The starting design is a helical minibinder of 76 residues, set against a MarR family transcriptional regulator from Abiotrophia.

Target sequence: MHQELALKVVVGLVRTSGKLLQFLKSDITHYGLNTTEFGVLELLYSKGEFPVQQIAKKILISSSSTTYTINQLESKGFVVRRVDPKDRRVAYISLSPSGYDLMKDIFPEHAARLDQIFGKLSETELKRLSTLLKKIKFDSIE

Starting design: MNRIEIYAILVALEVRDLKGIIKEDELEIFLEYLQSQGSSRSIDAQIAETRRQLAQVAIQKAATRREIDKYDRMLQ

The predicted pose of the binder on its target:
Amino acid sequence: MHQELALKVVVGLVRTSGKLLQFLKSDITHYGLNTTEFGVLELLYSKGEFPVQQIAKKILISSSSTTYTINQLESKGFVVRRVDPKDRRVAYISLSPSGYDLMKDIFPEHAARLDQIFGKLSETELKRLSTLLKKIKFDSIE
Amino acid sequence: MNRIEIYAILVALEVRDLKGIIKEDELEIFLEYLQSQGSSRSIDAQIAETRRQLAQVAIQKAATRREIDKYDRMLQ
């Protein structure tokens, strides 16, 4: 019985993750961004400045996709590039004032739409779900 | 086929569907990149291939969802 229920939960988690990705894509596209562009902007908004290569690692996309995305965001005026004075091959990316204003306008509305996904859950149920997800541990694998 | 086996198959199918969702998004972004380039024989060929792959992903996603529905019904 525990094993069957565990597999049922795995199905639910993967299925819900797929639905969540589709929802996020639809919402982000509404603001004129693709999902990778939004991921870069969110990272820079919340964490500040990063070298290009570190952005790729943090948002788990290829270096070529990251370079294209940063170029698109720069051409749209949302990010600025600063060359490292100690190593000209390193470029740091940060939000422009326009990029910051864009994210400041989007974030409250995006957060509200994400909250609506959980509209049928009470605060108590949300707290319990968050706690239960944290209890799921993957053992170290050597 | 017992319920554990059905759920195990559903896990594999849900992972396949999730990979399809991700691949579709990646291909759409790559198509956007290609369309932003100037026209050339190479760029046009890549656009055509990317569109073919998008169509194939859509077909595969639909087939996967039909399989998911089949196994979901077996659990009812």

All structures and binding effects described here are computed, not measured.

The binder's first helix supplies nearly the whole interface. Its I4, Y7, L10, V11 and L18 lie along a target helix that presents the nonpolar L7, V10, V11 and V14. Salt bridges flank this strip, joining binder R3 to target E4, and binder E14 and D72 (from the second helix) to target R15. Further along, binder I21 and I22 meet target G18, L21 and Q22. Binder D25, E28, I29, E32 and Y33 then reach a more polar patch formed by target K25, N34, T35 and Y68.

## Variant 1: K70Y

Our model suggests that K70Y enhances recognition of the target. Position 70 lies in the binder's second helix, where neither lysine nor tyrosine keeps a lasting contact with the target. The substitution trades a positive charge for an aromatic ring, but the contacts do not explain the gain. K70Y is carried forward.

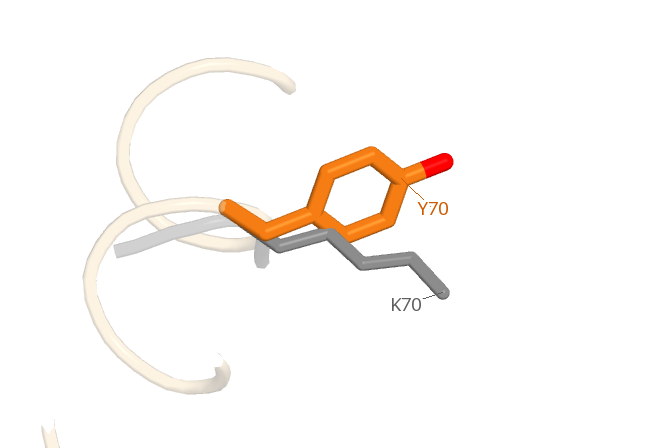
K70Y, with the old side chain in gray and the new in orange; target residues, blue in these close-ups, are too distant to appear here. The close-ups each come from a single predicted structure, whose polar contacts are dashed; the discussion ignores those that don't recur across predictions.

## Variant 2: S42D

After S42D, the modelled interface is plausibly about as stable as that of the best design so far. This second-helix position makes no persistent contact with the target as serine or as aspartate, so the added negative charge has no obvious partner there. Serine stays.

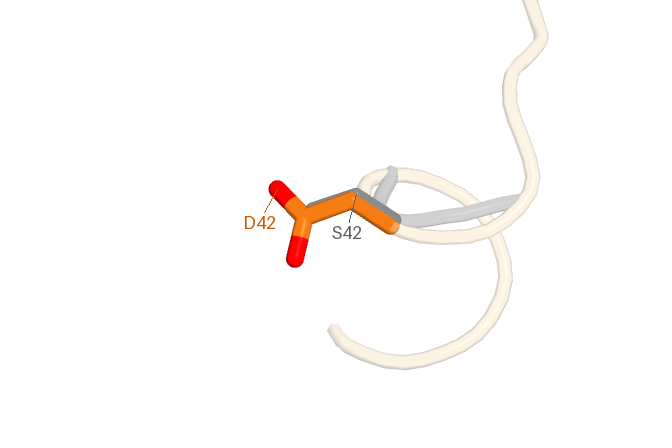
S42D, with the old binder laid onto the new pose and no target residue near enough to draw.

## Variant 3: Y33W

Think of Y33W as a neutral substitution for predicted binding. The binder's tyrosine rests against target Y68, and tryptophan does the same. Either aromatic ring seems able to serve this contact, with no evident return on the larger one. The design keeps Y33.

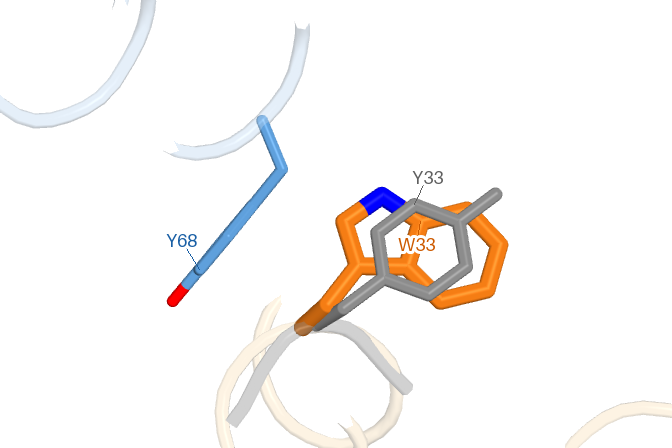
Y33W beside target Y68.

## Variant 4: I22K

Under I22K, the predicted affinity moves sharply downward. Isoleucine sits against target L21, pairing one hydrophobic side chain with another, whereas lysine only grazes it. The likely cost is lost nonpolar packing, together with a charge placed beside a leucine that cannot compensate for it. I22 is retained.

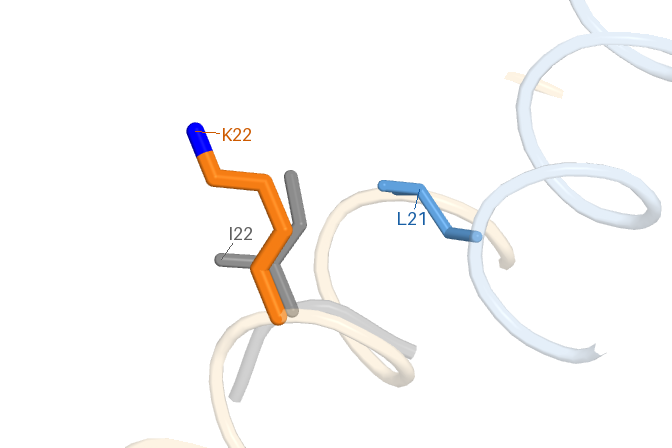
I22K beside target L21.

## Variant 5: E32R

The binder carrying E32R is predicted to fall far short of the best design so far. In that design, E32 forms a hydrogen bond with N34 in a target loop, and engages target Y68 through packing and a backbone hydrogen bond. With arginine, the binder cannot be placed reliably, so its new contacts are unknown. Glutamate's side chain accepts hydrogen bonds while the longer, positive arginine donates them, which may make it a poor match here. The substitution is dropped.

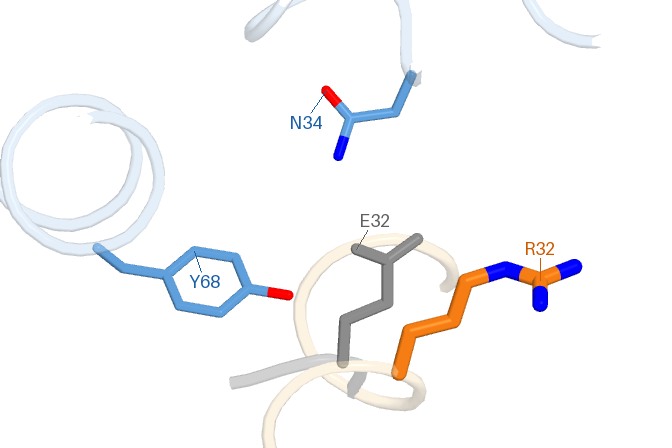
E32R with target N34 and Y68.

## Variant 6: D25A

The D25A variant loses a great deal of predicted affinity. Binder D25 lies against target K25 and T35 and makes a hydrogen bond to the threonine. Alanine's methyl group offers neither that bond nor a negative charge near the lysine. This probably matters, although the variant yields no dependable bound structure to inspect. D25 stays.

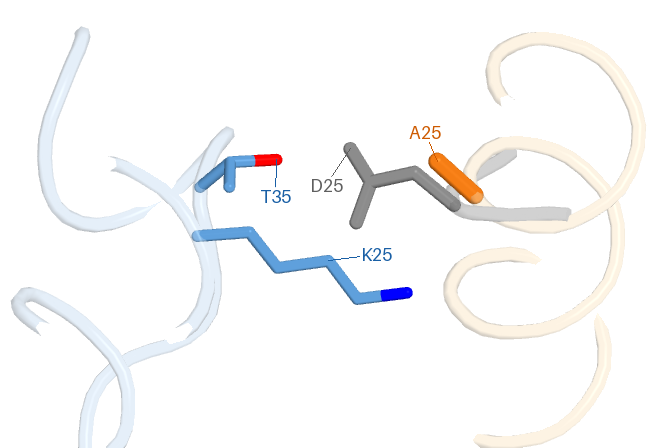
D25A laid onto the earlier design's pose, with target K25 and T35.

## Variant 7: D25W

Our model suggests that D25W greatly hinders recognition of the target. Again, the binder's placement is uncertain. Tryptophan offers ample surface for packing, but lacks the compact carboxylate that suits target K25 and T35. Since both a small and a large replacement fare badly, the position appears to depend on aspartate's chemistry, and aspartate is kept.

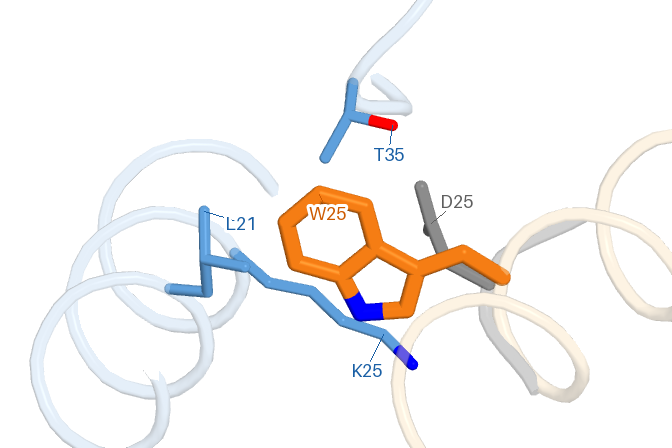
D25W laid onto the earlier design's pose, with target L21, K25 and T35.

## Variant 8: I21T

After I21T, the computed interface is plausibly much less stable. Binder I21 covers target G18 and Q22, where glycine's lack of a side chain leaves room for a bulky neighbor. The smaller, more polar threonine touches target L21 and Q22 instead, and binder I22 loses its own contact with L21. Shrinking one side chain thus seems to disturb the packing next door as well. I21T is set aside.

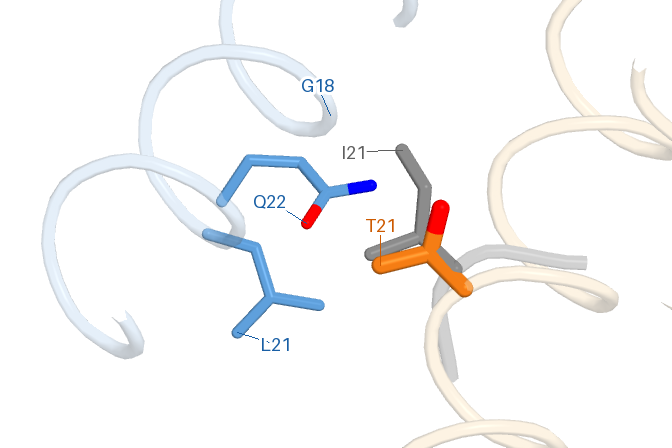
I21T with target G18, L21 and Q22.

## Variant 9: Y7N

Think of Y7N as a downgrade to expected binding. The binder's tyrosine spans target E4, L7 and K8, while asparagine reaches only L7. Elsewhere, binder R3 comes close to the likewise positive target K8, and binder Y33 picks up a contact with target S64. Losing the broad ring, perhaps with some added repulsion, appears to outweigh that new contact. Y7 remains.

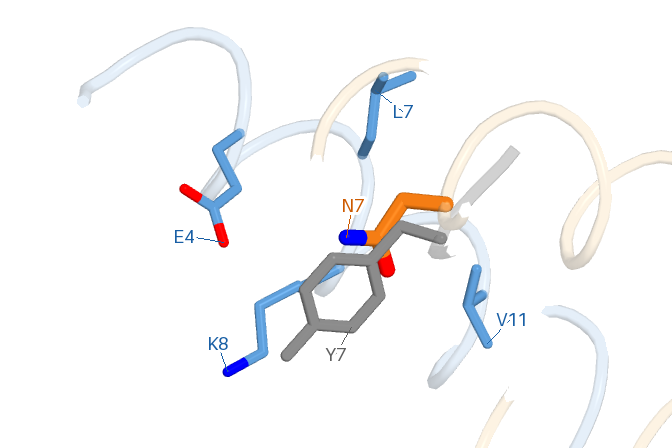
Y7N with target E4, L7, K8 and V11.

## Variant 10: K61R

Under K61R, the computed affinity hardly moves. From the binder's second helix, lysine and arginine alike just brush target Q22. The charge is preserved and the contact stays marginal, which fits the neutral result. The substitution is not adopted.

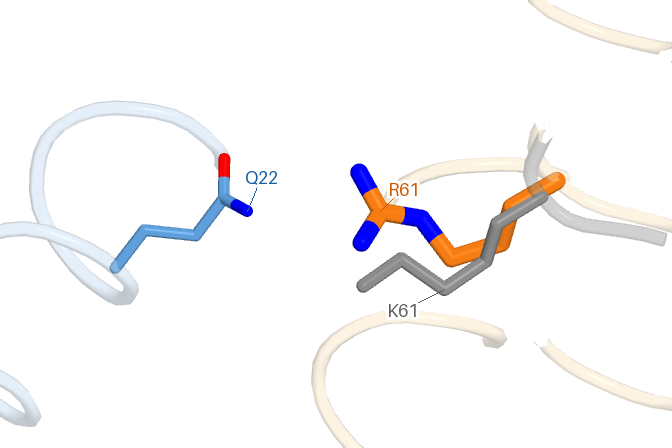
K61R beside target Q22.

## Variant 11: F30W

With F30W, the binder is predicted to outperform the best design so far. Neither aromatic residue at this first-helix position holds a contact with the target, but nearby contacts change. Binder Y33 gains a backbone hydrogen bond with target Y68, while binder E32 approaches the like-charged target E37. The larger ring may adjust how this end of the helix sits, though these mixed changes do not settle the cause. F30W joins K70Y in the design.

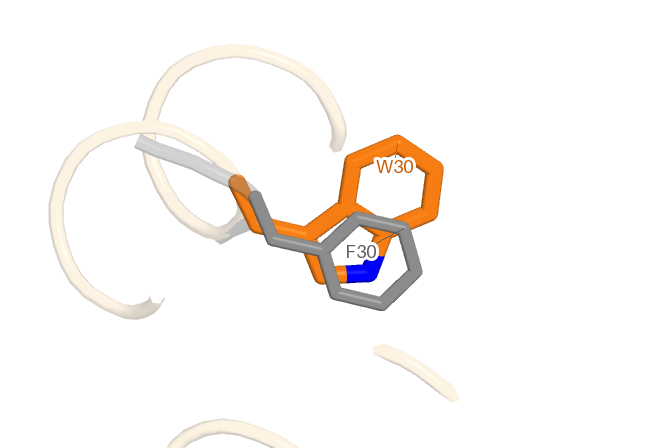
F30W, with no target residue near enough to draw.

## Variant 12: R3K

The R3K variant roughly keeps its predicted affinity. Lysine still lies against target E4 but does not reproduce arginine's salt bridge, and the backbone hydrogen bond between binder Y33 and target Y68 also disappears. Neither interaction seems decisive in this setting. With no gain from the change, R3 stays.

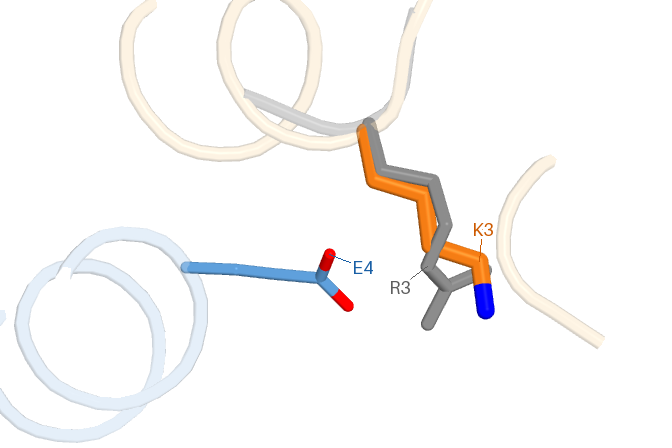
R3K beside target E4.

## Variant 13: I21S

Our model suggests that I21S severely hinders recognition of the target. No trustworthy bound arrangement emerges to compare with isoleucine's fit over target G18 and Q22. Serine, like threonine, is smaller and more polar than isoleucine, so both results point to a need for hydrophobic bulk. I21 is retained.

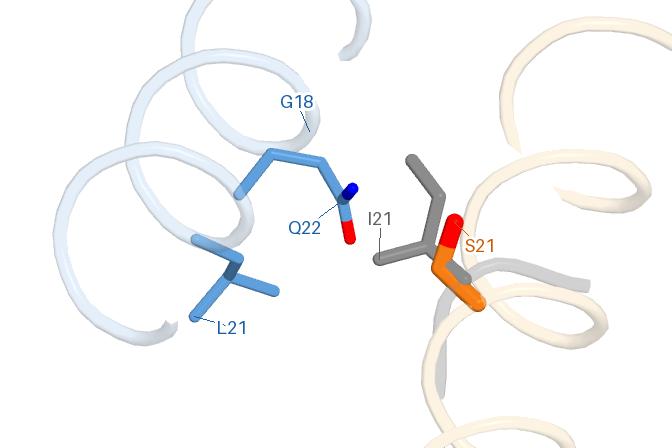
I21S with target G18, L21 and Q22.

## Variant 14: I29E

The predicted interface after I29E is plausibly far less stable. Glutamate preserves isoleucine's packing against target N34 and adds hydrogen bonds to target T35 and T36, including the backbone of T36. Binder D25 gains a salt bridge with target K25 but stops packing against T35, and binder I4 loses target L7. New polar bonds need not repay the cost of taking a charged group out of water and disturbing existing contacts, which may be the problem here. I29E is discarded.

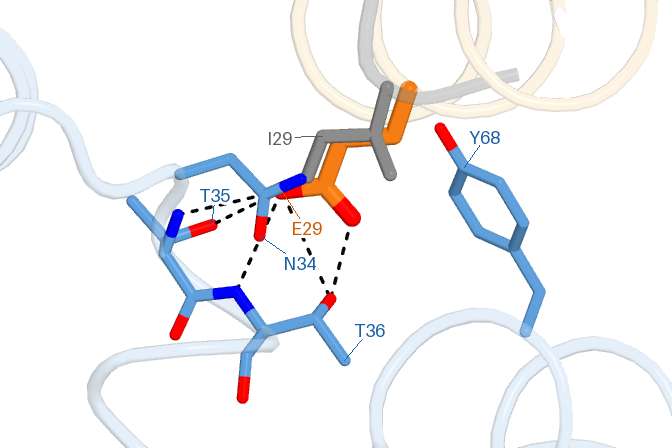
I29E with target N34, T35, T36 and Y68.

## Variant 15: I29L

Think of I29L as a large downgrade to modelled binding. Leucine differs from isoleucine only in its branching, yet it leaves target N34 for T36, S65 and Y68. Binder D25 again gains a salt bridge to target K25, but loses its packing against K25 and T35 and its hydrogen bond to T35. Both substitutions at position 29 loosen the contact between binder D25 and target T35, suggesting that isoleucine's shape helps maintain it. I29 stays.

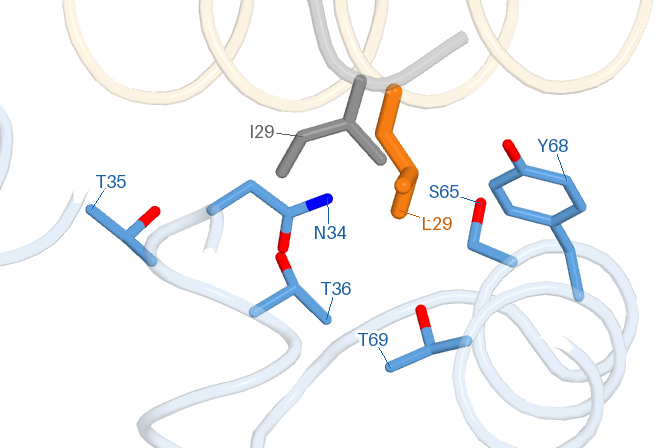
I29L with target N34, T35, T36, S65, Y68 and T69.

## Variant 16: E32R alongside F30W

Under E32R, now made in the design that carries F30W, the expected affinity moves downward. Here glutamate forms hydrogen bonds with target N34 and Y68, despite lying near the negative E37. Reversing the charge might seem attractive, but arginine finds no lasting partner on the target, and binder D25 loses its packing against target K25. The decline is less severe than before, though it again suggests that glutamate's hydrogen bonds are valuable. E32 is kept.

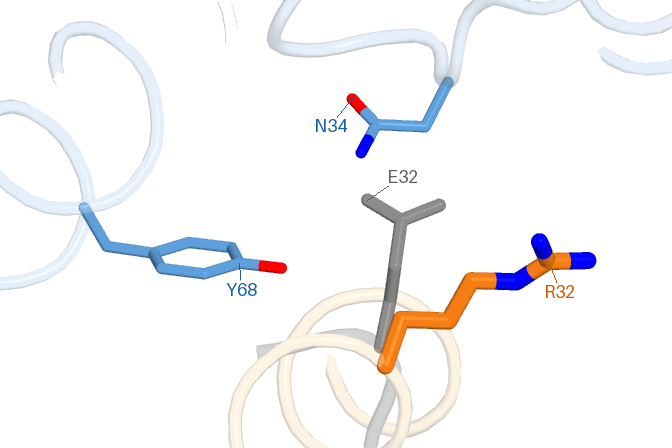
E32R in the binder carrying F30W, with target N34 and Y68.

## Variant 17: V11A

The V11A variant gains predicted affinity. In the best design so far, binder V11 presses against target V10, whereas alanine only skims target V10 and V11. One helical turn along, binder V15 gains a contact with target V14. A smaller side chain may let the helices settle together more favorably, and alanine's strong preference for helices could also help. V11A is carried forward.

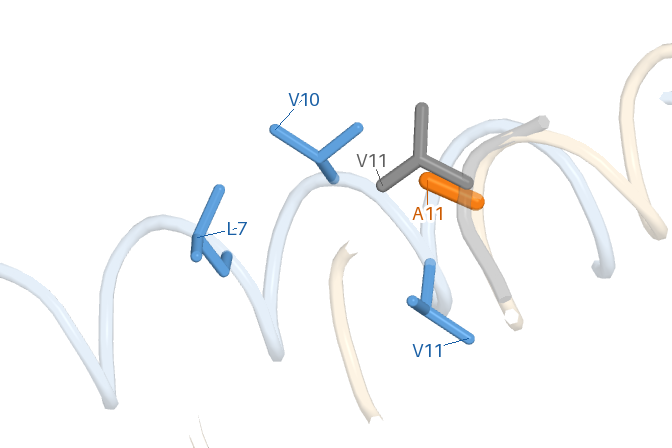
Binder substitution V11A with target L7, V10 and V11.

## The final design

The best design overall combines V11A, F30W and K70Y. It is predicted to bind far better than the starting design, and its interface is modelled with confidence.

Final design: MNRIEIYAILAALEVRDLKGIIKEDELEIWLEYLQSQGSSRSIDAQIAETRRQLAQVAIQKAATRREIDYYDRMLQ

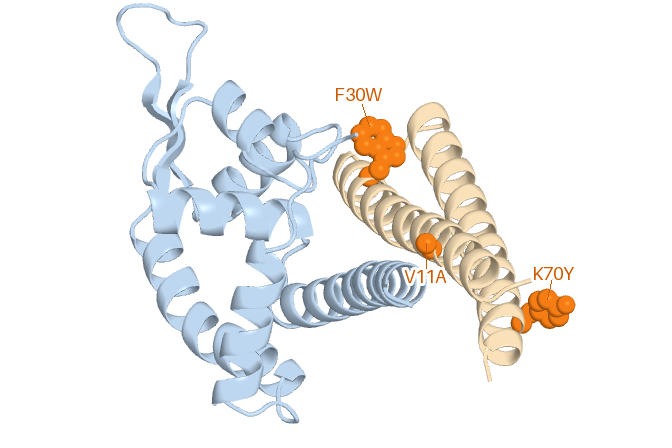
The final complex, with the target in pale blue, the binder in pale orange and the side chains that differ from the start as orange spheres.

## What this target wants from a binder

The predictions favor a helix that lays nonpolar side chains along the target's helical strip. Binder position 7 suits a broad aromatic ring, and positions 21 and 22 suit hydrophobic bulk against target G18, L21 and Q22. Position 11 does better with alanine than with valine. Around this core, the final model pairs binder E14 and D72 with target R15, and binder E24 and E28 with target K25, although no variant tests those pairs.

At the polar patch, the predictions favor aspartate at binder position 25 for target T35, isoleucine at 29 against target N34, and glutamate at 32 to form a hydrogen bond with that same asparagine. There is more freedom at position 33, which accepts tyrosine or tryptophan, and at 3 and 61, which accept lysine or arginine. Tryptophan at 30 and tyrosine at 70 improve predicted binding without steady contacts of their own.

The changes to avoid, on these predictions, are small polar residues at binder positions 7 and 21, a positive charge at 22 or 32, and replacements at 25 or 29 that weaken the contact with target T35, even one as conservative as leucine for isoleucine.